Student: A proline sits on a strand in the middle of this site on the bacterial sensory rhodopsin transducer. How does the antibody Fv meet it?

The target sequence is: MIEREEMNMNGNKSWFIVDGYRPPVEKGGADDYVGHECIMVLNCNDEDAHVEIDVYFADREPVLGLPLTVPARRVKAFRTNDQTVFGELELGIGRQYSLNIRSDVDVVVQYGRLDINQDNMAYMATLGYPG

The starting Fv is: VH: EVQLVQSGAEVKKPGESLKISCKGSGYDYYVYLIGWVRQMPGKGLEWMGDILVNVSRITYSEKFKVQVTISADKSISTAYLQWSSLKASDTAMYYCARRPGPFRLRKGDDKEYWGQGTLVTVSS VL: DIVMTQTPLSLSVTPGQPASISCRSSQSSSNSRGTPYRHWYLQKPGQSPQLLIYKASNRASGVPDRFSGSGSGTDFTLKISRVEAEDVGVYYCSQQIDQRLTFGQGTKVEIK

Predicted structure:
């Protein structure tokens, strides 16, 4: 269908993060910086957002429908090792994965990654691809 | 066809431990939720908590979160409800239920499956 | 804390007649954040509960069309257009907020 959603003031119901990569958290010489990924889900609605996360891997079966809630008029930020979101599901250090994040109300999704495996640390952030 | 089979009835004394089970059939790429529901004799239904079995992510009712432990063994598709020290007030029927997902956001499988119940009797 | 109040608590119906059960959630406005999911369950004598209606008005698979759900906000209703002997049991409404469930106290339906 070519029809775009009418002005989605609060975002979209489906988002894709294609290049997920969990950087190693152990680097020579401990300090305050730790490699990590952060996913943020912004809910501008007056209703709670009920979200499901599908996790896809290059080399194993996906895990579909992990639930979370983002309260009305709040942002939820979580790391990809957050067991309150992923339980015992391990994404693995140095392992590529992708996410589809769906919500019953319009939200906005952002992904960020801090990679500290190099002397000159690398940070990147991107909005998810809206579906 | 999904079936939930619960462990058999238990007769226990106060202070004893107990672990009851709920074995499901079929594995799916979707995480699935096994909930535990208590029904005291002559009373209504009370949600105790649930677990996303595939990832062992647990949500407890505030009333029950310090009274019971919910766990799972995904390799045999089994969820557990456990007491470290039973009380007479724990005498009840305990049901497990499997839902396709807590919010039913996907079209398709919207059936719920309930186990047959496990009667737990705690008396001196 | 959400309280689910069902009315009536007991209902005796002549076979073939309609029945209606109301479910009202409490008015805790400070915590009303989003659209709660509302469900109806039937527990027949000696049996496990079974889902009848989910998300206020959707019949679960295999549920006869004489069962219908409606409502909005804090007030929800289950209707049986023509009660049959197999419909006896205790009916529970429930509300799901996030992954947390609350059940009403139940409505016992009997045949006169």
């Amino acid at each position: 269908m070519i029809e775009r959603e009418e002005m989605n003031m609060n975002g979209n119901k489906s988002w894709f993060i294609v290049d997920g990569y969990r950087p190693p958290v152990e680097k020579g010489g401990a300090d305050d910086y730790v490699g990590h990924e952060c996913i943020m889900v912004l809910n501008c609605n007056d209703e709670d957002a009920h979200v499901e996360i599908d996790v896809y891997f290059a080399d194993r079966e996906p895990v579909l429908g992990l639930p979370l809630t983002v309260p009305a008029r709040r942002v939820k930020a979580f790391r990809t090792n957050d067991q309150t979101v992923f339980g015992e599901l391990e994404l693995g250090i140095g392992r590529q994965y992708s996410l589809n994040i769906r919500s019953d109300v319009d939200v906005v999704v952002q992904y960020g990654r801090l990679d500290i495996n190099q002397d000159n640390m690398a940070y990147m952030a991107t909005l998810g691809y809206p579906g | 066809e999904v079936q939930l089979v619960q462990s058999g009835a238990e007769v226990k004394k106060p202070g004893e431990s107990l672990k009851i089970s709920c074995k499901g059939s079929g594995y799916d790429y979707y995480v699935y939720l096994i909930g535990w529901v208590r029904q005291m004799p002559g009373k209504g239904l009370e949600w105790m908590g649930d677990i996303l079995v595939n990832v062992s992510r647990i949500t407890y009712s505030e009333k029950f979160k310090v009274q019971v432990t919910i766990s799972a063994d995904k390799s045999i598709s089994t969820a557990y409800l456990q007491w470290s020290s039973l009380k007479a007030s724990d005498t009840a029927m305990y049901y497990c239920a499997r839902r396709p997902g807590p919010f039913r956001l996907r079209k398709g499988d919207d059936k719920e499956y309930w186990g047959q119940g496990t009667l737990v009797t705690v008396s001196s | 804390d959400i309280v689910m109040t069902q009315t009536p608590l007991s209902l005796s119906v002549t076979p073939g007649q309609p029945a209606s059960i109301s479910c009202r959630s409490s008015q805790s406005s400070s915590n009303s954040r989003g659209t709660p999911y509302r469900h109806w369950y039937l527990q027949k004598p000696g049996q496990s509960p079974q889902l009848l209606i989910y998300k206020a008005s959707n019949r679960a698979s295999g549920v006869p069309d004489r069962f219908s759900g409606s409502g909005s906000g804090t007030d929800f209703t289950l209707k049986i257009s023509r009660v049959e002997a197999e419909d006896v049991g205790v009916y529970y409404c429930s509300q799901q907020i996030d992954q947390r469930l609350t059940f009403g106290q139940g409505t016992k339906v009997e045949i006169k």

Tutor: Heavy L52, R57, P102 and F103 gather around that proline, target P67. Numbering runs sequentially along each chain, and residues without a heavy or light label belong to the target. The structures and the effect of every replacement are computed, not measured.

Student: Is complex formation favoured or disfavoured by heavy L52N/R106Q?

Tutor: Strongly disfavoured, in the prediction. Heavy L52 rests against P67 and heavy R106 forms a salt bridge with E52, whereas the variant cannot be placed reliably. Losing either the nonpolar contact or the charge could be responsible. The starting design remains our reference, the best so far.

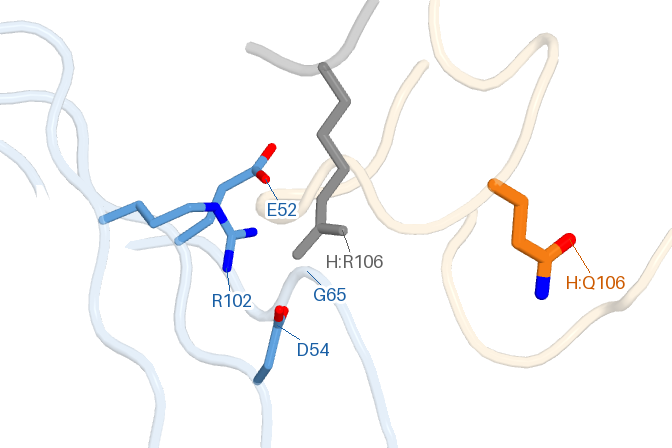
Heavy R106Q is overlaid on the earlier pose, with the old side chain gray, the new one orange and target E52, D54 and R102 blue. Dashes in these pictures mark polar contacts in a single prediction; the description keeps to bonds found in a majority of the models.

Student: Does heavy V55Y make the binder stick better?

Tutor: No, predicted binding is far worse. Heavy V55 nestles among L66, F86 and L89, with a backbone hydrogen bond to E88. Tyrosine yields no dependable pose, probably because its ring is too large for that hydrophobic patch.

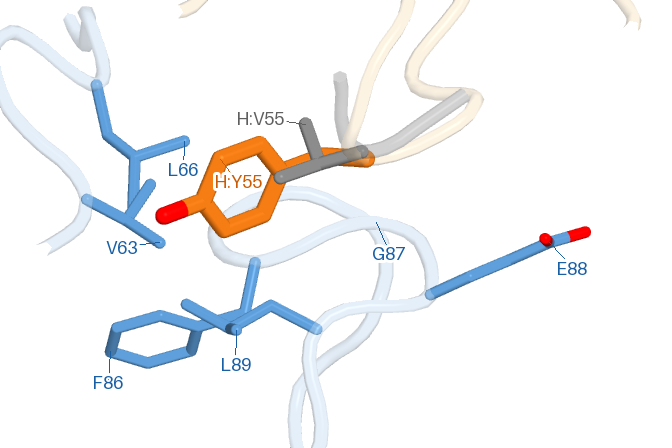
Heavy V55Y is overlaid on the earlier pose beside target L66, F86, E88 and L89.

Student: Is binding lost with heavy Y29F/L52F?

Tutor: Yes, modelled binding declines sharply, leaving the pose uncertain. Heavy Y29 hydrogen-bonds to E61, which phenylalanine's side chain cannot do, and a ring at heavy 52 may crowd P67. The two effects cannot be separated.

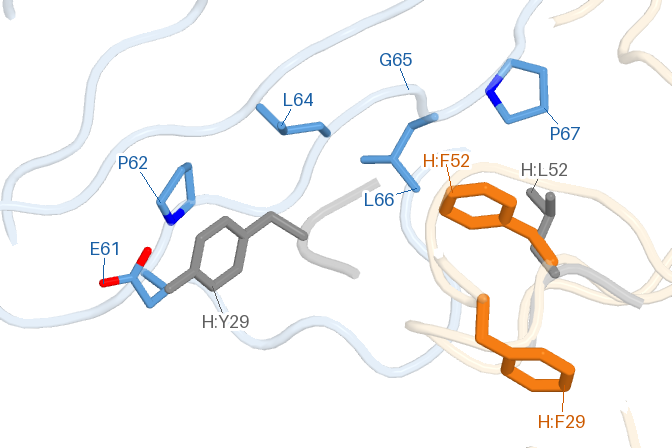
Heavy Y29F/L52F is shown with target E61, L64 and P67.

Student: Does heavy L105K favour or disfavour the complex?

Tutor: It is predicted to favour it, and this variant becomes the reference. The leucine lies against E52 and D104, while the lysine holds no steady contact. A positive, flexible side chain may suit those acidic neighbours better than a greasy one, though no salt bridge appears.

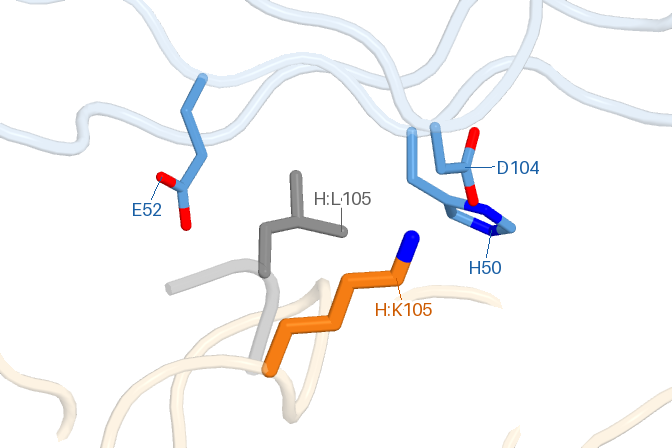
Heavy L105K is shown with target H50, E52 and D104.

Student: Does light G34R improve the hold on the target?

Tutor: No, predicted binding stays roughly where it was, so the reference stands. Glycine only grazes D48, whereas arginine forms a salt bridge with it, and light R33 gains another with D46. Heavy F103 loses contact with H50, however. Such charge pairs may barely repay the cost of shedding water.

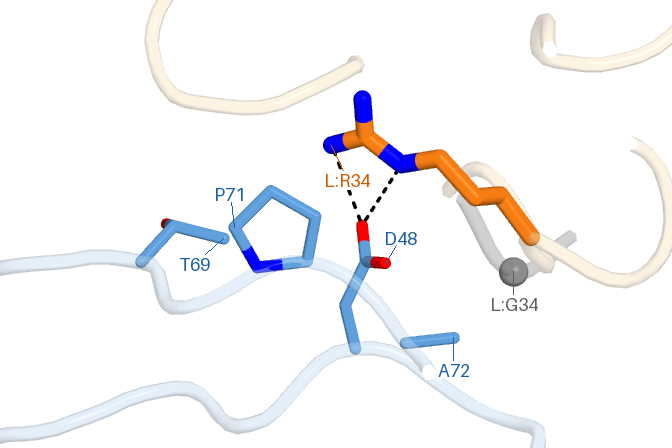
Light G34R is shown with target D48, T69 and P71.

Student: Is binding lost with heavy V31F/F103Y?

Tutor: Yes, computed binding falls steeply, and no trustworthy pose remains. Heavy V31 pairs its backbone with L64 and fits against G65 and L66. In the reference, heavy F103 lies across H50, V51, E52, S103 and D104. Added bulk at either position could spoil a close fit.

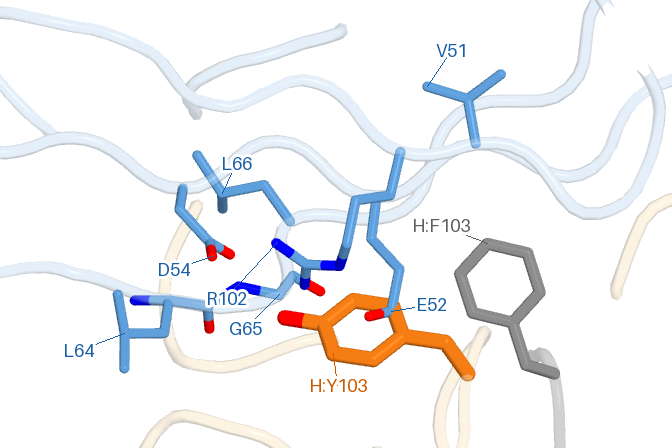
Heavy F103Y is overlaid on the earlier pose near target V51, E52 and R102.

Student: Is complex formation favoured or disfavoured by heavy R106K/light G34Y?

Tutor: Favoured, by the prediction, and both replacements enter the reference. Heavy K106 gives up the E52 salt bridge, and heavy F103 leaves H50. Light Y34, however, reaches T69 and P71 and hydrogen-bonds to K76, while light T35 gains hydrogen bonds to D48. The tyrosine plausibly helps by covering surface that glycine cannot, but it is not tested alone.

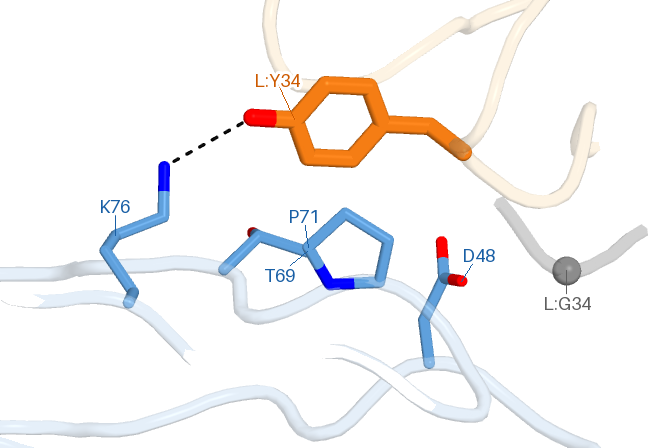
Light G34Y is shown with target D48, T69, P71 and K76, with the old binder overlaid on the new pose.

Student: Does heavy Y30W/R57V make the binder stick better?

Tutor: No, it is expected to bind far worse, with no settled placement. Heavy Y30 leans on L64 and G65. Heavy R57 stretches along T84, V85 and G87 and hydrogen-bonds to the backbones of P67 and V85. Valine has neither that reach nor those donors, although the larger tryptophan could also contribute.

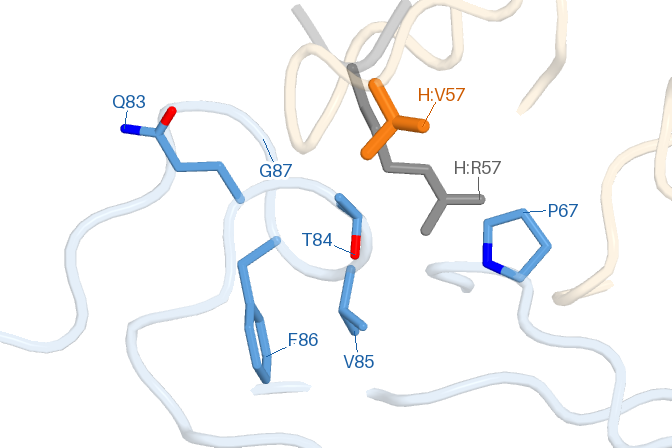
Heavy R57V is overlaid on the earlier pose beside target P67, T84, V85 and G87.

Student: Is binding lost with heavy R57Y/light Y34R?

Tutor: Yes, predicted binding drops greatly, and the pose is unreliable. Tyrosine is unlikely to reproduce heavy R57's bonds to the target backbone, and light 34 loses the ring that covers T69 and P71. Both variants that replace heavy R57 fare badly, which suggests it matters, though each carries a second change.

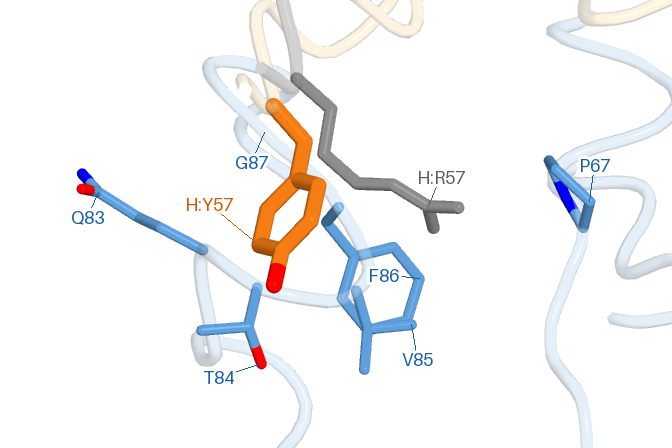
Heavy R57Y is overlaid on the earlier pose beside target P67, T84, V85 and G87.

Student: Does heavy Y29K/K106R favour or disfavour the complex?

Tutor: The modelled complex is favoured, making this the reference. Heavy K29 still touches L64 but loses the tyrosine's hydrogen bonds to E61 and the L64 backbone. Heavy R106 regains its E52 salt bridge, despite sitting near the positive R102. That bridge may outweigh the losses, or lysine may suit the acidic surroundings of E61.

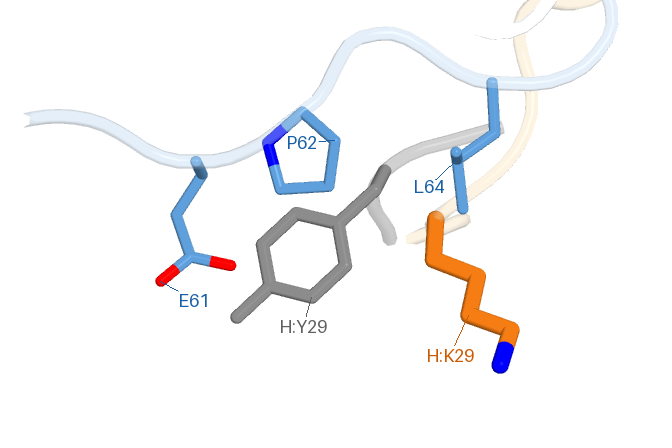
Heavy Y29K is shown with target E61, P62 and L64.

Student: Does light R33K tighten binding?

Tutor: No, computed binding is about the same, and the reference keeps arginine. Light R33 touches P71 and the similarly charged R74, while lysine touches only P71. Less repulsion may offset less packing.

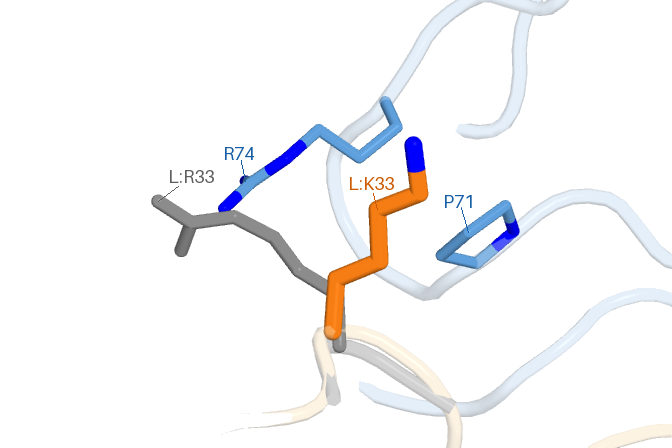
Light R33K is shown with target P71 and R74.

Student: Is binding lost with heavy F103N/light Y34N?

Tutor: Yes, a large decline is predicted. Heavy F103 spans E52, R102, S103 and D104, whereas asparagine meets only H50. Light N34 merely brushes D48 and P71, without the bond to K76. Heavy P102 also leaves H50 and E52, and light T35 loses a hydrogen bond to D48. Removing both rings seems to loosen their neighbours too.

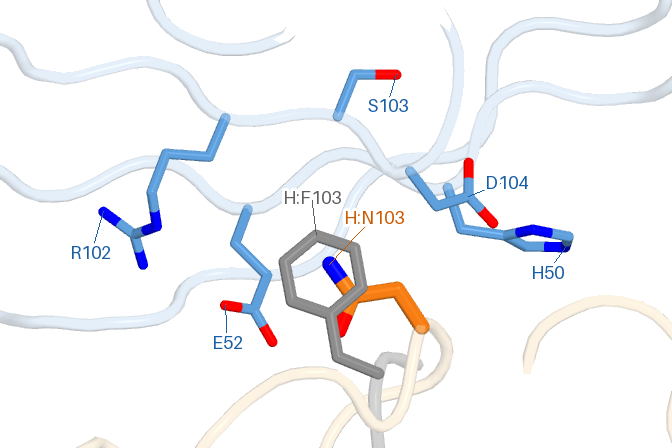
Heavy F103N is shown with target H50, E52, R102, S103 and D104.

Student: Is complex formation favoured or disfavoured by heavy P102F/light Y34W?

Tutor: Disfavoured, as modelled. Heavy P102 fits against H50, E52 and P67, but phenylalanine finds no lasting contact, perhaps because the loop needs proline's rigidity. Light W34 lies on D48 and P71, giving up T69 and the hydrogen bond to K76. Either replacement could explain the decline.

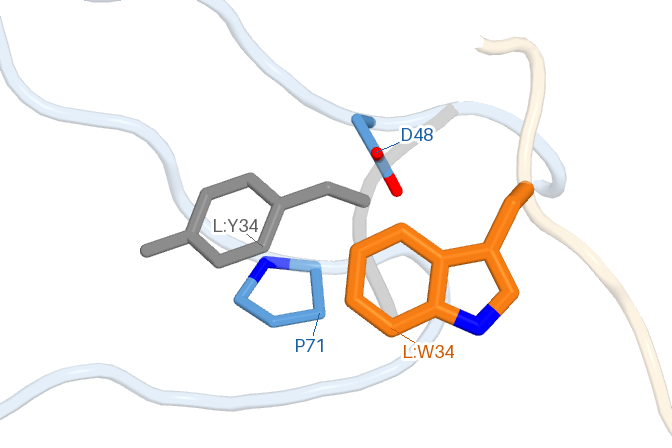
Light Y34W is shown with target D48 and P71, with the old binder overlaid on the new pose.

Student: Does heavy S56T make the binder stick better?

Tutor: No, predicted binding hardly moves, so serine stays. Both side chains rest against E88, and the extra methyl group apparently adds little.

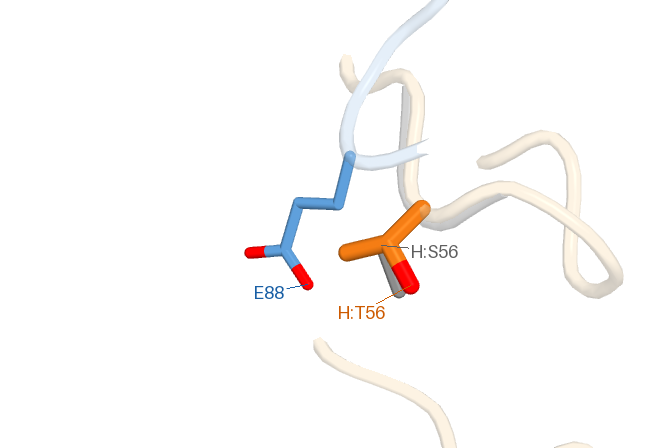
Heavy S56T is shown with target E88.

Student: Is binding lost with heavy Y30L/light D98N?

Tutor: Yes, it is expected to decline. Heavy L30 only skims L64, where tyrosine sits firmly, and heavy K29 loses L64 as heavy V31 gains packing there. Light 98 scarcely reaches T69 in either form. Poorer coverage of L64 is a plausible cause, but the lost charge may also count.

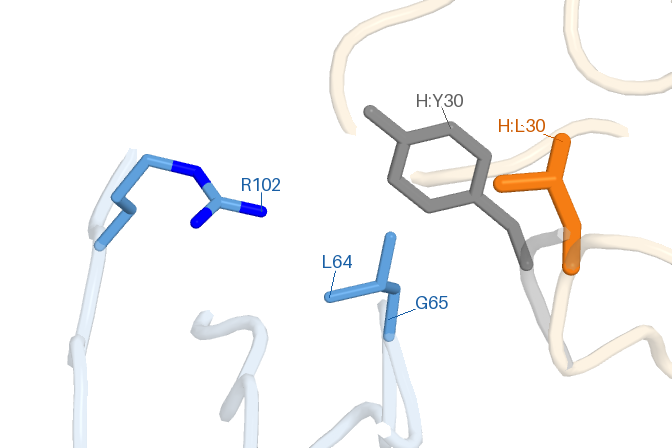
Heavy Y30L is shown with target L64, G65 and R102.

Student: Which design comes out best overall?

Tutor: The one carrying heavy Y29K/L105K and light G34Y, with heavy 106 back at its original arginine. It is predicted to bind far better than the start, and its interface is modelled with confidence.

Its sequence is: VH: EVQLVQSGAEVKKPGESLKISCKGSGYDKYVYLIGWVRQMPGKGLEWMGDILVNVSRITYSEKFKVQVTISADKSISTAYLQWSSLKASDTAMYYCARRPGPFRKRKGDDKEYWGQGTLVTVSS VL: DIVMTQTPLSLSVTPGQPASISCRSSQSSSNSRYTPYRHWYLQKPGQSPQLLIYKASNRASGVPDRFSGSGSGTDFTLKISRVEAEDVGVYYCSQQIDQRLTFGQGTKVEIK

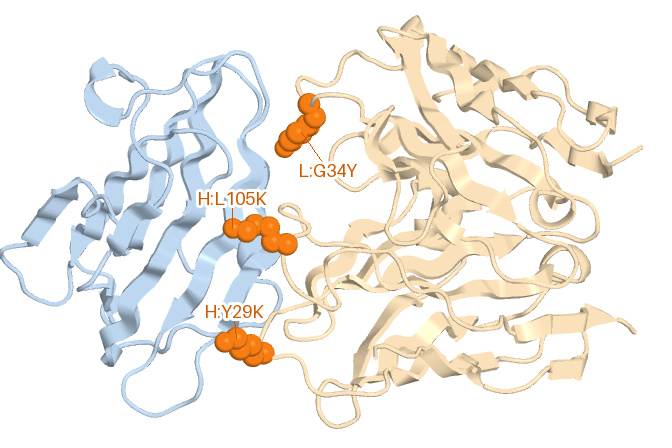
The whole final complex is shown with the target pale blue, the binder pale orange and the side chains that differ from the start as orange spheres.

Student: What does this target want from a binder?

Tutor: The predictions favour a closely fitted centre: compact heavy V31 along the L64 strand, heavy L52 and P102 against P67, small hydrophobic heavy V55 among L66, F86 and L89, and long heavy R57 donating hydrogen bonds to the target backbone.

Around it, they favour aromatic heavy Y30 and F103, a tyrosine at light 34 reaching P71 and K76, and lysine over leucine at heavy 105 near E52 and D104. Heavy K29 and R106 are favoured as a pair, while heavy 56 and light 33 tolerate conservative replacements.

They argue against a large ring at heavy 55. With less certainty, because those replacements come in pairs, they also argue against enlarging the other central residues, replacing heavy R57 or shrinking the aromatic side chains.